# Fitting a nanobody to ribosomal protein eL22

One face of the large ribosomal subunit protein eL22 sets a binder a mixed chemical problem. Aromatic and aliphatic side chains lie beside acids, amides and exposed backbone, so the binder has to cover greasy surface while finding partners for the polar groups it takes away from water.

Here a nanobody meets that problem one variant at a time, each made from and compared with the best design so far, the incumbent. All structures and outcomes come from computation, and none from experiment.

Target: SSTIPPLLKKQSTKGGKKKKQILKFTLDCTHPVEDGIMDAANFEQFLQERIKVNGKAGNLGGGAIAIERSKSKITVTSEVPLSKRYLKYLTKKYLKKNNLRDWLRVVANTKESYELRYFQINQDEEEEEDED

Starting nanobody: QVQLVESGGGLVQAGGSLRLSCAASGLTIEDYFMGWFRQAPGKEREFVAAISRGGRTYYADSVKGRFTISRDNSKNTQYLQMNSLKPEDTAVYYCAALEIPEGIYSVNYLYWGQGTQVTVSS

Modelled complex:
């Protein structure tokens, strides 16, 4: 005889949910921190205050986003959608707030990281859109 | 009160040289990240060169190999030696000093000089 259909609705709750994707991005501030023009802890604090999740800033999505600092590198880990370009936008805002925009550029050095580098000839016009 | 006073600008023929000076008062340049910027008519102010507190130097690609930033801590003065000048180097040149306050809630302050005109004729 046939067995009970495997309609295990009492089944594991995880079988019916999407897998979590963990996003991890690195912001490398080594050069400006070593030169003493940028404080990595100050930048970390800025990110904690400014990252928005569902339109809300200041709580990191209730813990869905973690920010860690190891020396002069900031690592942002997220269980919710978070774009690399959004982190570039926030980093540019920080540079402008701290009078570093004329000195430093935000450059992608890997698929999942940015580095803060001194000056390039090519100007990034995106920052005019971000001043609001 | 902080002042940065540039001098040494002027008119020079292409291929010539000039040395700009930035005398500082109200701050000790050794303790600041110092720089030179320039602004040509109708253009945005652009980075030219910088010298860190530890003496590390940085240059815009357009001037690398032609310009040299230096400082004399005993005179509280930084310099920009400009060689092989081109008409494209024509601009007002500004001395800048970046103050980095202590504490995670502080923001940097950027001091500017009044500028010195450099004109390179062809």
């Amino acid at each position: 005889s046939s067995t009970i259909p495997p309609l295990l609705k009492k089944q594991s709750t995880k079988g019916g949910k999407k897998k979590k994707q963990i996003l991890k991005f690195t912001l490398d501030c080594t050069h400006p921190v070593e030169d003493g023009i940028m404080d990595a802890a100050n930048f970390e604090q800025f990110l904690q205050e400014r990252i928005k999740v569902n339109g809300k800033a200041g709580n990191l999505g209730g813990g869905a986003i973690a920010i860690e600092r190891s020396k002069s590198k900031i690592t942002v880990t997220s269980e919710v959608p978070l774009s690399k370009r959004y982190l570039k936008y926030l980093t540019k805002k920080y540079l402008k707030k701290n009078n570093l925009r004329d000195w430093l550029r935000v450059v992608a050095n890997t698929k999942e990281s940015y580095e803060l580098r001194y000056f390039q000839i090519n100007q990034d016009e995106e920052e005019e859109e971000d001043e609001d | 009160q902080v002042q940065l006073v540039e001098s040494g600008g002027g008119l020079v023929q292409a291929g010539g040289s000039l040395r700009l000076s930035c005398a500082a008062s109200g701050l000790t340049i050794e303790d600041y990240f110092m720089g030179w910027f320039r602004q040509a008519p109708g253009k945005e102010r652009e980075f030219v060169a910088a010298i860190s507190r530890g003496g590390r130097t940085y240059y815009a690609d357009s001037v690398k190999g032609r310009f040299t930033i230096s400082r004399d801590n005993s005179k509280n003065t930084q310099y920009l030696q400009m060689n092989s000048l081109k008409p494209e180097d024509t601009a007002v040149y500004y001395c800048a000093a970046l103050e980095i306050p202590e504490g995670i809630y502080s923001v940097n302050y950027l001091y500017w000089g009044q500028g010195t005109q450099v004109t390179v004729s062809s």

Numbering is sequential along each chain, with no antibody scheme. Substitutions are always in the binder, whose variable loops are CDR1, CDR2 and CDR3.

## CDR3 and CDR2

Binder L98, in CDR3, rests against target I37 and W103. Does L to Q at position 98 give tighter binding than the starting design?

Prediction: No, far less tight.

The variant has no reliable docked structure. A likely reason is that a polar amide is a poor replacement for hydrocarbon between two hydrophobic neighbours.

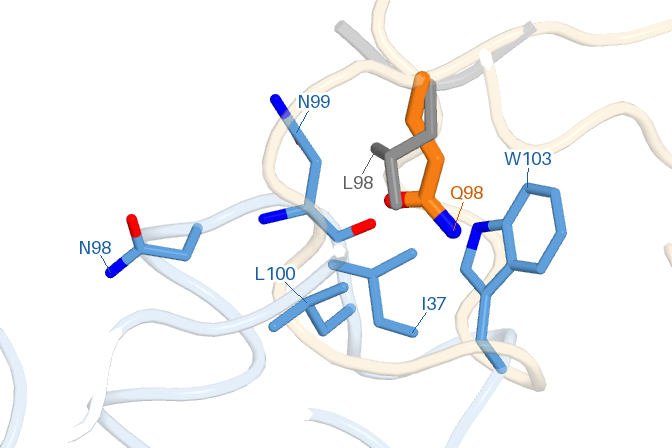
L to Q at position 98, overlaid on the incumbent's pose, with the old side chain gray, the new one orange and target residues, including I37 and W103, blue. In every panel, a dashed line is a polar contact in that particular model; the text follows the consensus of the predictions, so the two can differ.

Binder R56 forms a salt bridge with target D35, while binder N108 hydrogen-bonds to the backbone of target I37 and N98 and, through its own backbone, to N99. Do R to Q at position 56 and N to D at position 108 damage the interface?

Prediction: Yes, binding likely suffers greatly.

No dependable pose emerges. Glutamine gives up the positive charge and aspartate gives up a hydrogen-bond donor, so either or both could be responsible.

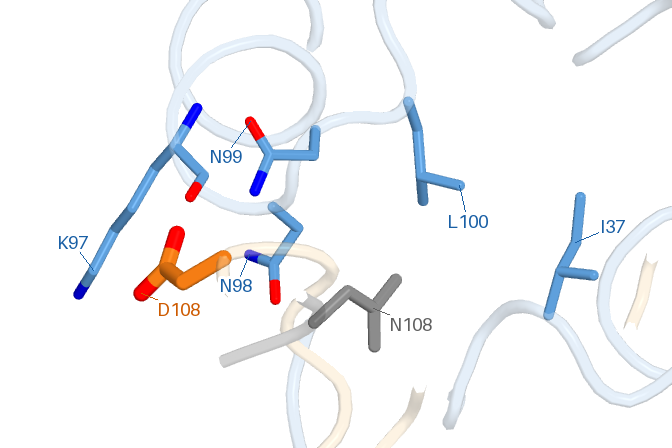
N to D at position 108, overlaid on the incumbent's pose near target I37, N98 and N99.

Is N to F at position 108, which puts a ring in place of that backbone-binding amide, favourable or unfavourable?

Prediction: Unfavourable.

The binder's placement becomes uncertain. Phenylalanine is bulky and its side chain cannot make those hydrogen bonds, which probably suits this polar spot poorly.

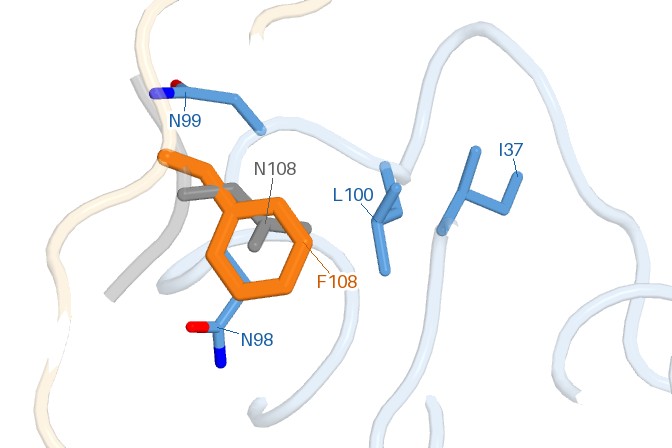
N to F at position 108, with target I37, N98, N99 and L100.

Binder Y58 hydrogen-bonds to target D35 and lies against D35 and Y118, and binder V107 touches target K97. Do Y to I at position 58 and V to G at position 107 tighten binding?

Prediction: No, they weaken it greatly.

There is no trustworthy pose to inspect. Isoleucine lacks the hydroxyl and glycine may loosen CDR3, but the effects cannot be separated.

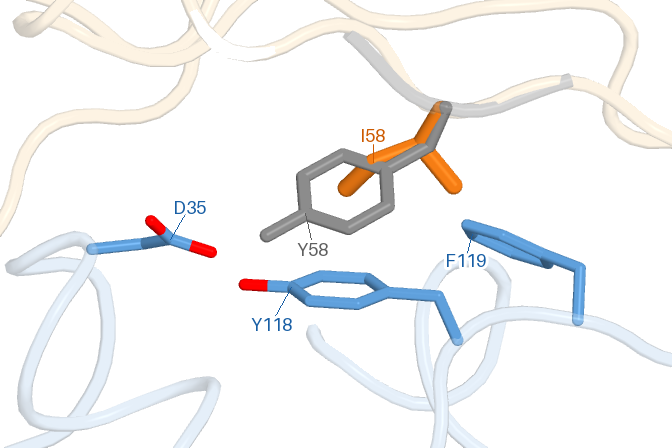
Y to I at position 58, overlaid on the incumbent's pose near target D35, Y118 and F119.

Binder Y105 leans on target Q45, while binder Y58 meets D35 and Y118. Does Y to Q at position 58, with Y to F at position 105, harm the interface?

Prediction: Yes, binding likely suffers badly.

The complex cannot be modelled with confidence. Glutamine may fail to reproduce tyrosine's contacts at 58, though losing the hydroxyl at 105 could also matter.

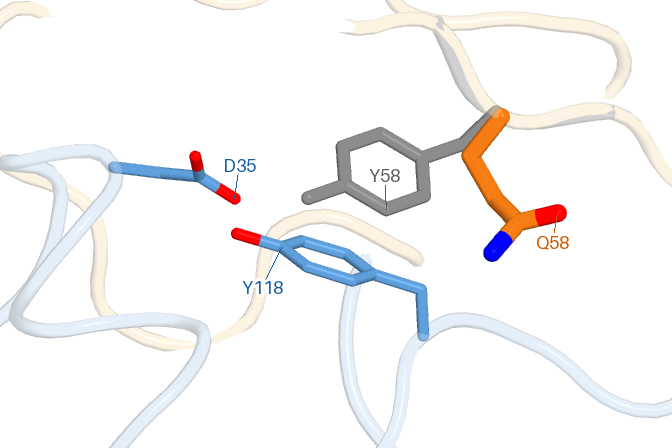
Y to Q at position 58, overlaid on the incumbent's pose near target D35 and Y118.

## Around the target's tryptophan

Binder A50 sits against target W103, and binder V107 against target K97. Are A to F at position 50 and V to Y at position 107 together favourable or unfavourable?

Prediction: Neither; the pair looks neutral.

F50 reaches target Y118 as well as W103, and Y107 reaches N98 as well as K97. However, binder A96 and L110 lose target W103, and binder I100 loses target G36. Gains and losses may cancel, and the starting design remains the incumbent.

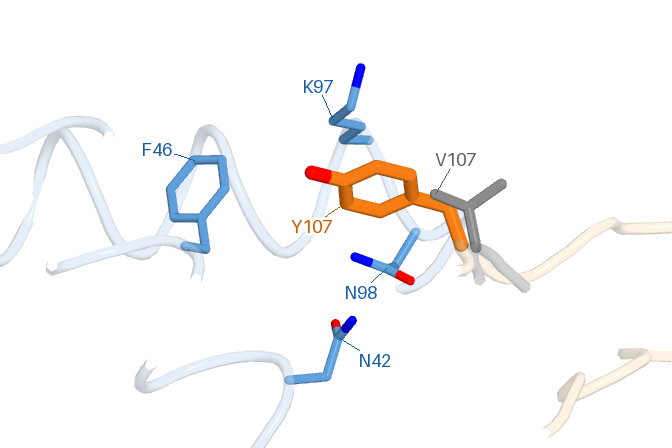
V to Y at position 107, with target N42, F46, K97 and N98.

Binder G35, in CDR1, only grazes target W103. Does the variant with G to A at position 35 bind more tightly than the incumbent?

Prediction: No, less tightly.

No convincing pose is found. There may be too little room here even for a methyl group.

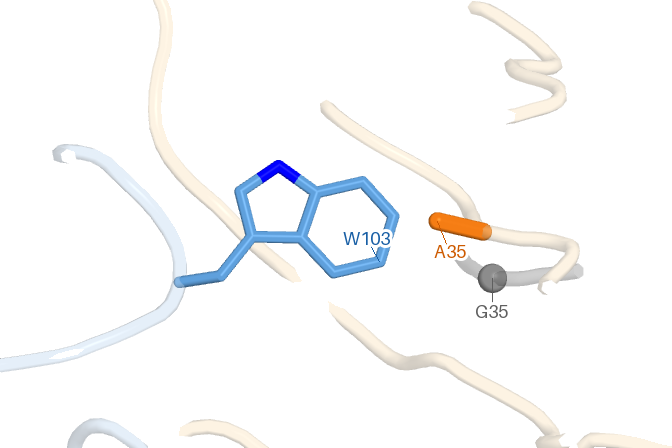
G to A at position 35, beside target W103.

## The middle of CDR3

Binder G103 makes glancing contact with target D39 and N42. Does G to R at position 103 damage the interface?

Prediction: No, binding likely holds.

The arginine finds no steady partner, and binder R53 loses its hydrogen bond to the backbone of target G36. The new side chain may simply face solvent. It is not kept.

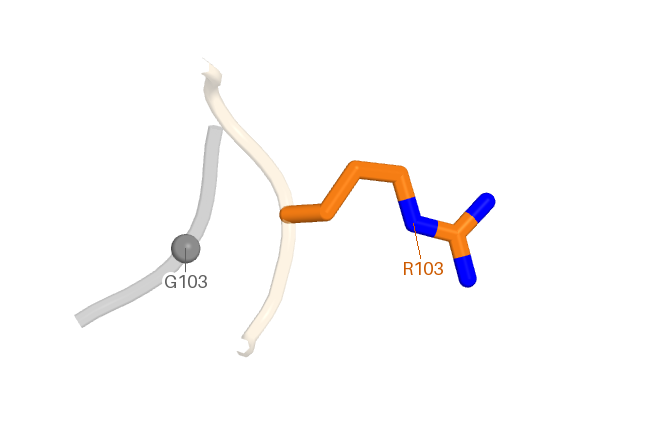
G to R at position 103, with no target residue close enough to draw.

Binder I104 touches target A41, and its backbone hydrogen-bonds to target N42. Is I to T at position 104 favourable or unfavourable?

Prediction: Neither; it looks neutral.

Threonine makes no lasting target contact, and the bond from binder R53 to target G36 goes again. These interactions appear dispensable, and the incumbent stays.

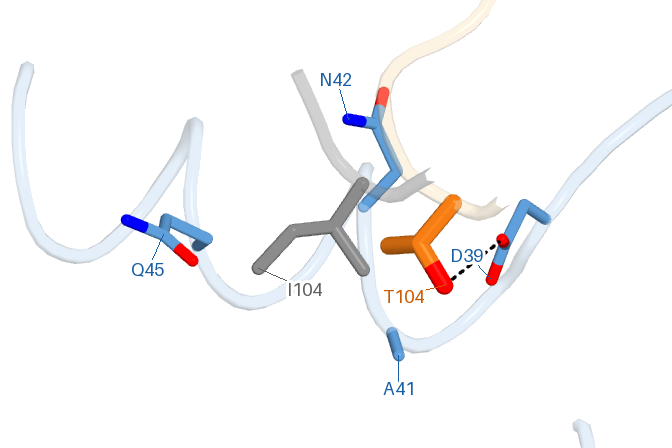
I to T at position 104, with target D39, A41, N42 and Q45.

Back at the glycine that skims target D39 and N42, does G to S at position 103 tighten binding?

Prediction: No, binding is far weaker.

The pose is unreliable, and the contacts do not explain why. Since arginine is tolerated here, neither crowding nor a strict need for glycine fits.

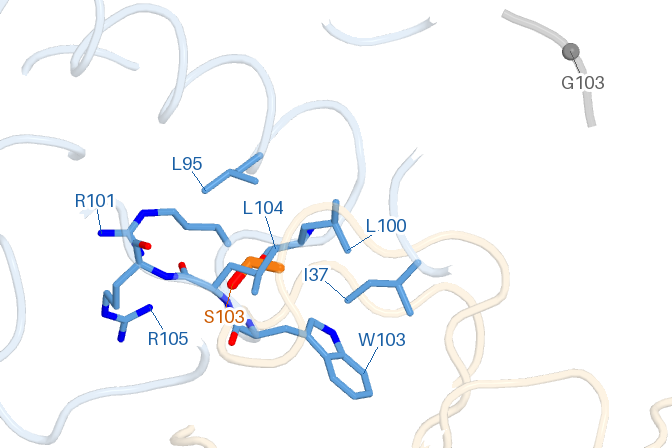
G to S at position 103, overlaid on the incumbent's pose, with target residues including I37, L100 and W103.

## The aromatic patch and its surroundings

Binder Y58 spans target D35 and Y118, while binder I100 covers target G36 and I37. Do Y to W at position 58 and I to T at position 100 hurt the interface?

Prediction: Yes, binding likely suffers severely.

The binder has no well-defined placement. A larger ring without the hydroxyl, reduced hydrophobic cover over target I37, or both could be the cause.

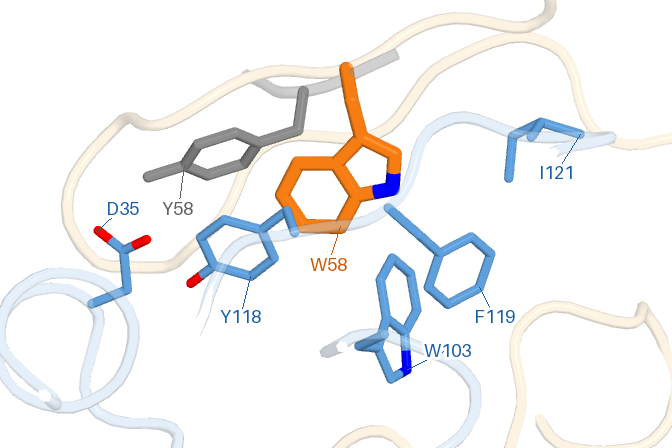
Y to W at position 58, with target residues including D35, W103 and Y118.

Binder V107 lies against target K97. Is V to N at position 107 favourable or unfavourable?

Prediction: Neither; binding looks about the same.

Asparagine just brushes target N98, suggesting that valine's contact with the lysine contributes little. The substitution is not carried forward.

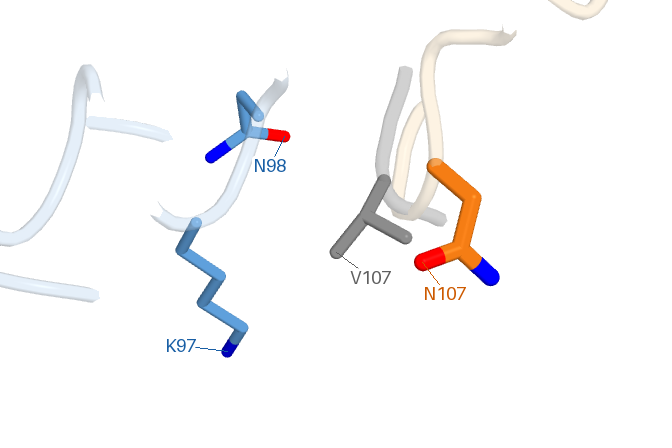
V to N at position 107, with target K97 and N98.

Binder A50 presents a methyl group to target W103. Does A to L at position 50 make binding tighter?

Prediction: No, much less tight.

No credible pose results. Size alone is an unlikely explanation, because phenylalanine is tolerated here alongside Y107. Branched leucine may fit less well than a flat ring, though that second substitution clouds the comparison.

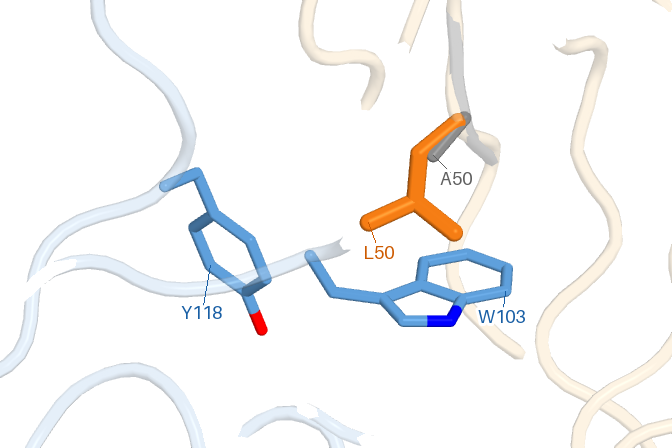
A to L at position 50, overlaid on the incumbent's pose near target W103 and Y118.

## CDR2 and the acidic helix

Binder S52 touches target D35, the same acid that accepts a hydrogen bond from binder Y58. Do S to A at position 52 and Y to R at position 58 damage the interface?

Prediction: No, they likely benefit binding greatly.

A52 still touches D35. R58 lies along target H31, D35 and Y118 and forms salt bridges with E34 and D35, plausibly combining a long packing surface with a complementary charge. In the binder's framework, K43 gains contact with target I121, while E44 meets target F119 and forms a salt bridge with R105. Binder A50 loses target W103. Both substitutions pass into the new incumbent.

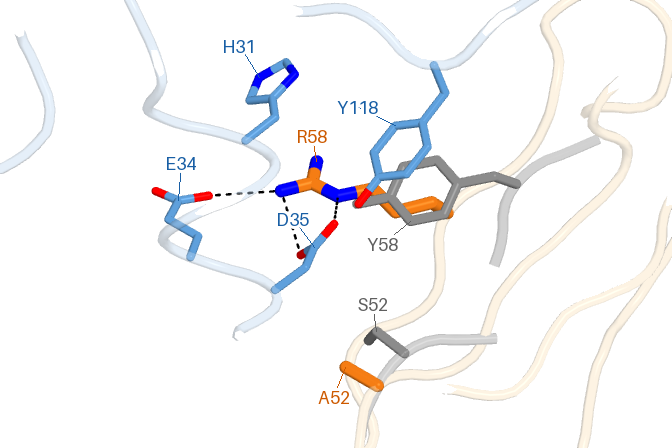
Y to R at position 58 and S to A at position 52, with target H31, E34, D35 and Y118.

Binder R58 now pairs with target E34 and D35. With A52 retained, is R to Y at position 58 favourable or unfavourable?

Prediction: Strongly unfavourable.

Tyrosine recovers its hydrogen bond to target D35 and its packing against D35 and Y118, but the arginine's salt bridges and the new framework contacts vanish. Contacts gained by binder A50, R53 and G103 do not compensate. This isolates position 58 and points to arginine as the main source of the preceding gain.

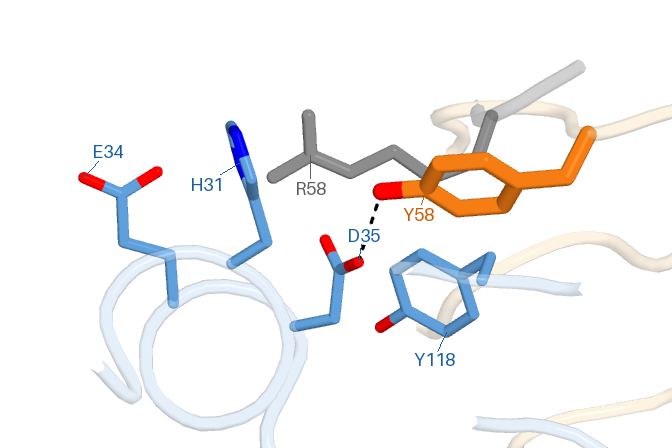
R to Y at position 58, with target H31, E34, D35 and Y118.

Besides pairing with the acids, binder R58 rests against target H31 and Y118. Does R to I at position 58 give tighter binding than the incumbent?

Prediction: No, less tight.

Isoleucine keeps only target Y118, and the contacts of binder K43 and E44 disappear again. Packing alone apparently cannot replace arginine's reach and charge, so R58 stays.

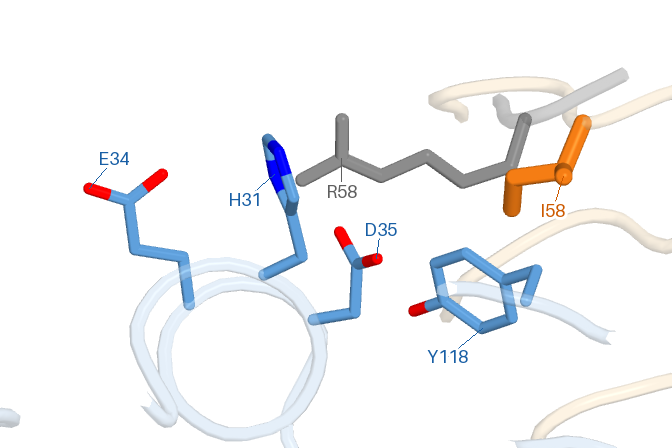
R to I at position 58, with target H31, E34, D35 and Y118.

## The far end of CDR3

In the incumbent, binder V107 is only lightly in touch with target K97 and N98. Does V to E at position 107 harm the interface?

Prediction: Yes, binding likely suffers.

Glutamate is just as loosely engaged and forms no salt bridge with the lysine. The contacts leave the loss unexplained, but a nearby opposite charge clearly does not guarantee a pairing.

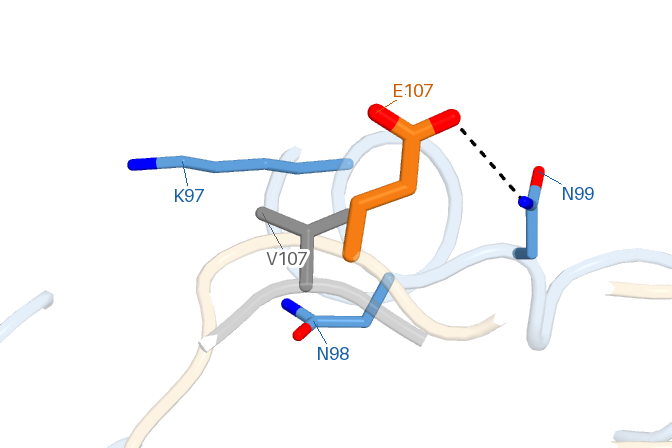
V to E at position 107, with target K97, N98 and N99.

Binder N108 now touches target N98 and hydrogen-bonds to its backbone, while its own backbone bonds to target N99. Is N to Q at position 108 favourable or unfavourable?

Prediction: Favourable.

Q108 keeps the bond to N99 and hydrogen-bonds to the backbone of target I37 instead of N98. Binder P101 also gains contact with target M38. The extra methylene probably lets the same amide chemistry reach a better-placed partner. This variant becomes the incumbent.

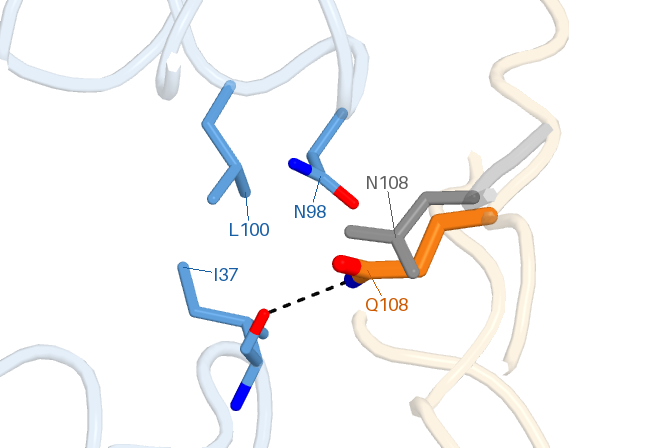
N to Q at position 108, with target I37, N98 and L100.

## The whole interface

The best design overall carries S to A at position 52, Y to R at position 58 and N to Q at position 108. Its interface is modelled confidently, and its predicted binding is far better than the starting nanobody's.

Final nanobody: QVQLVESGGGLVQAGGSLRLSCAASGLTIEDYFMGWFRQAPGKEREFVAAIARGGRTRYADSVKGRFTISRDNSKNTQYLQMNSLKPEDTAVYYCAALEIPEGIYSVQYLYWGQGTQVTVSS

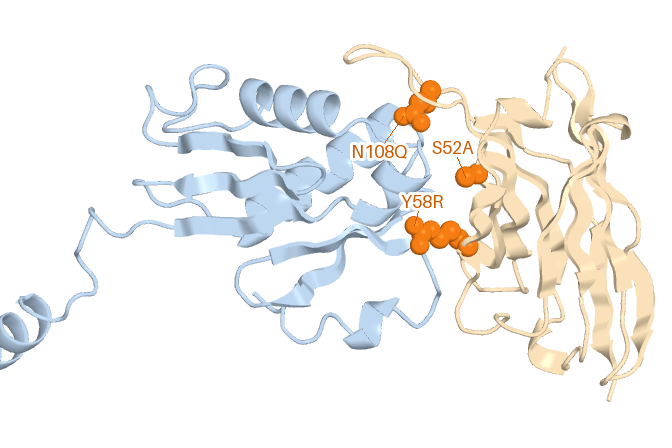
The final complex, with the target pale blue, the binder pale orange and the side chains that differ from the start as orange spheres.

What does eL22 want from a binder? At its acidic helix, the predictions favour long, positively charged side chains. Binder R58 pairs with target E34 and D35 and outperforms tyrosine and isoleucine, while binder R56 also pairs with D35.

Over target I37, W103 and Y118, they favour close-fitting hydrophobic cover, supplied by binder residues including F33, F37, F47 and L98. Of these, only L98 is tested, and glutamine there is very costly. Nearby, alanine at 35 and leucine at 50 are also disfavoured.

At binder position 108, they favour a neutral amide that can hydrogen-bond to target backbone, with glutamine ahead of asparagine and phenylalanine best avoided. Binder positions 103, 104 and 107 accept some changes without gain, but light contact does not make a position safe: the predictions argue against serine at 103 and glutamate at 107.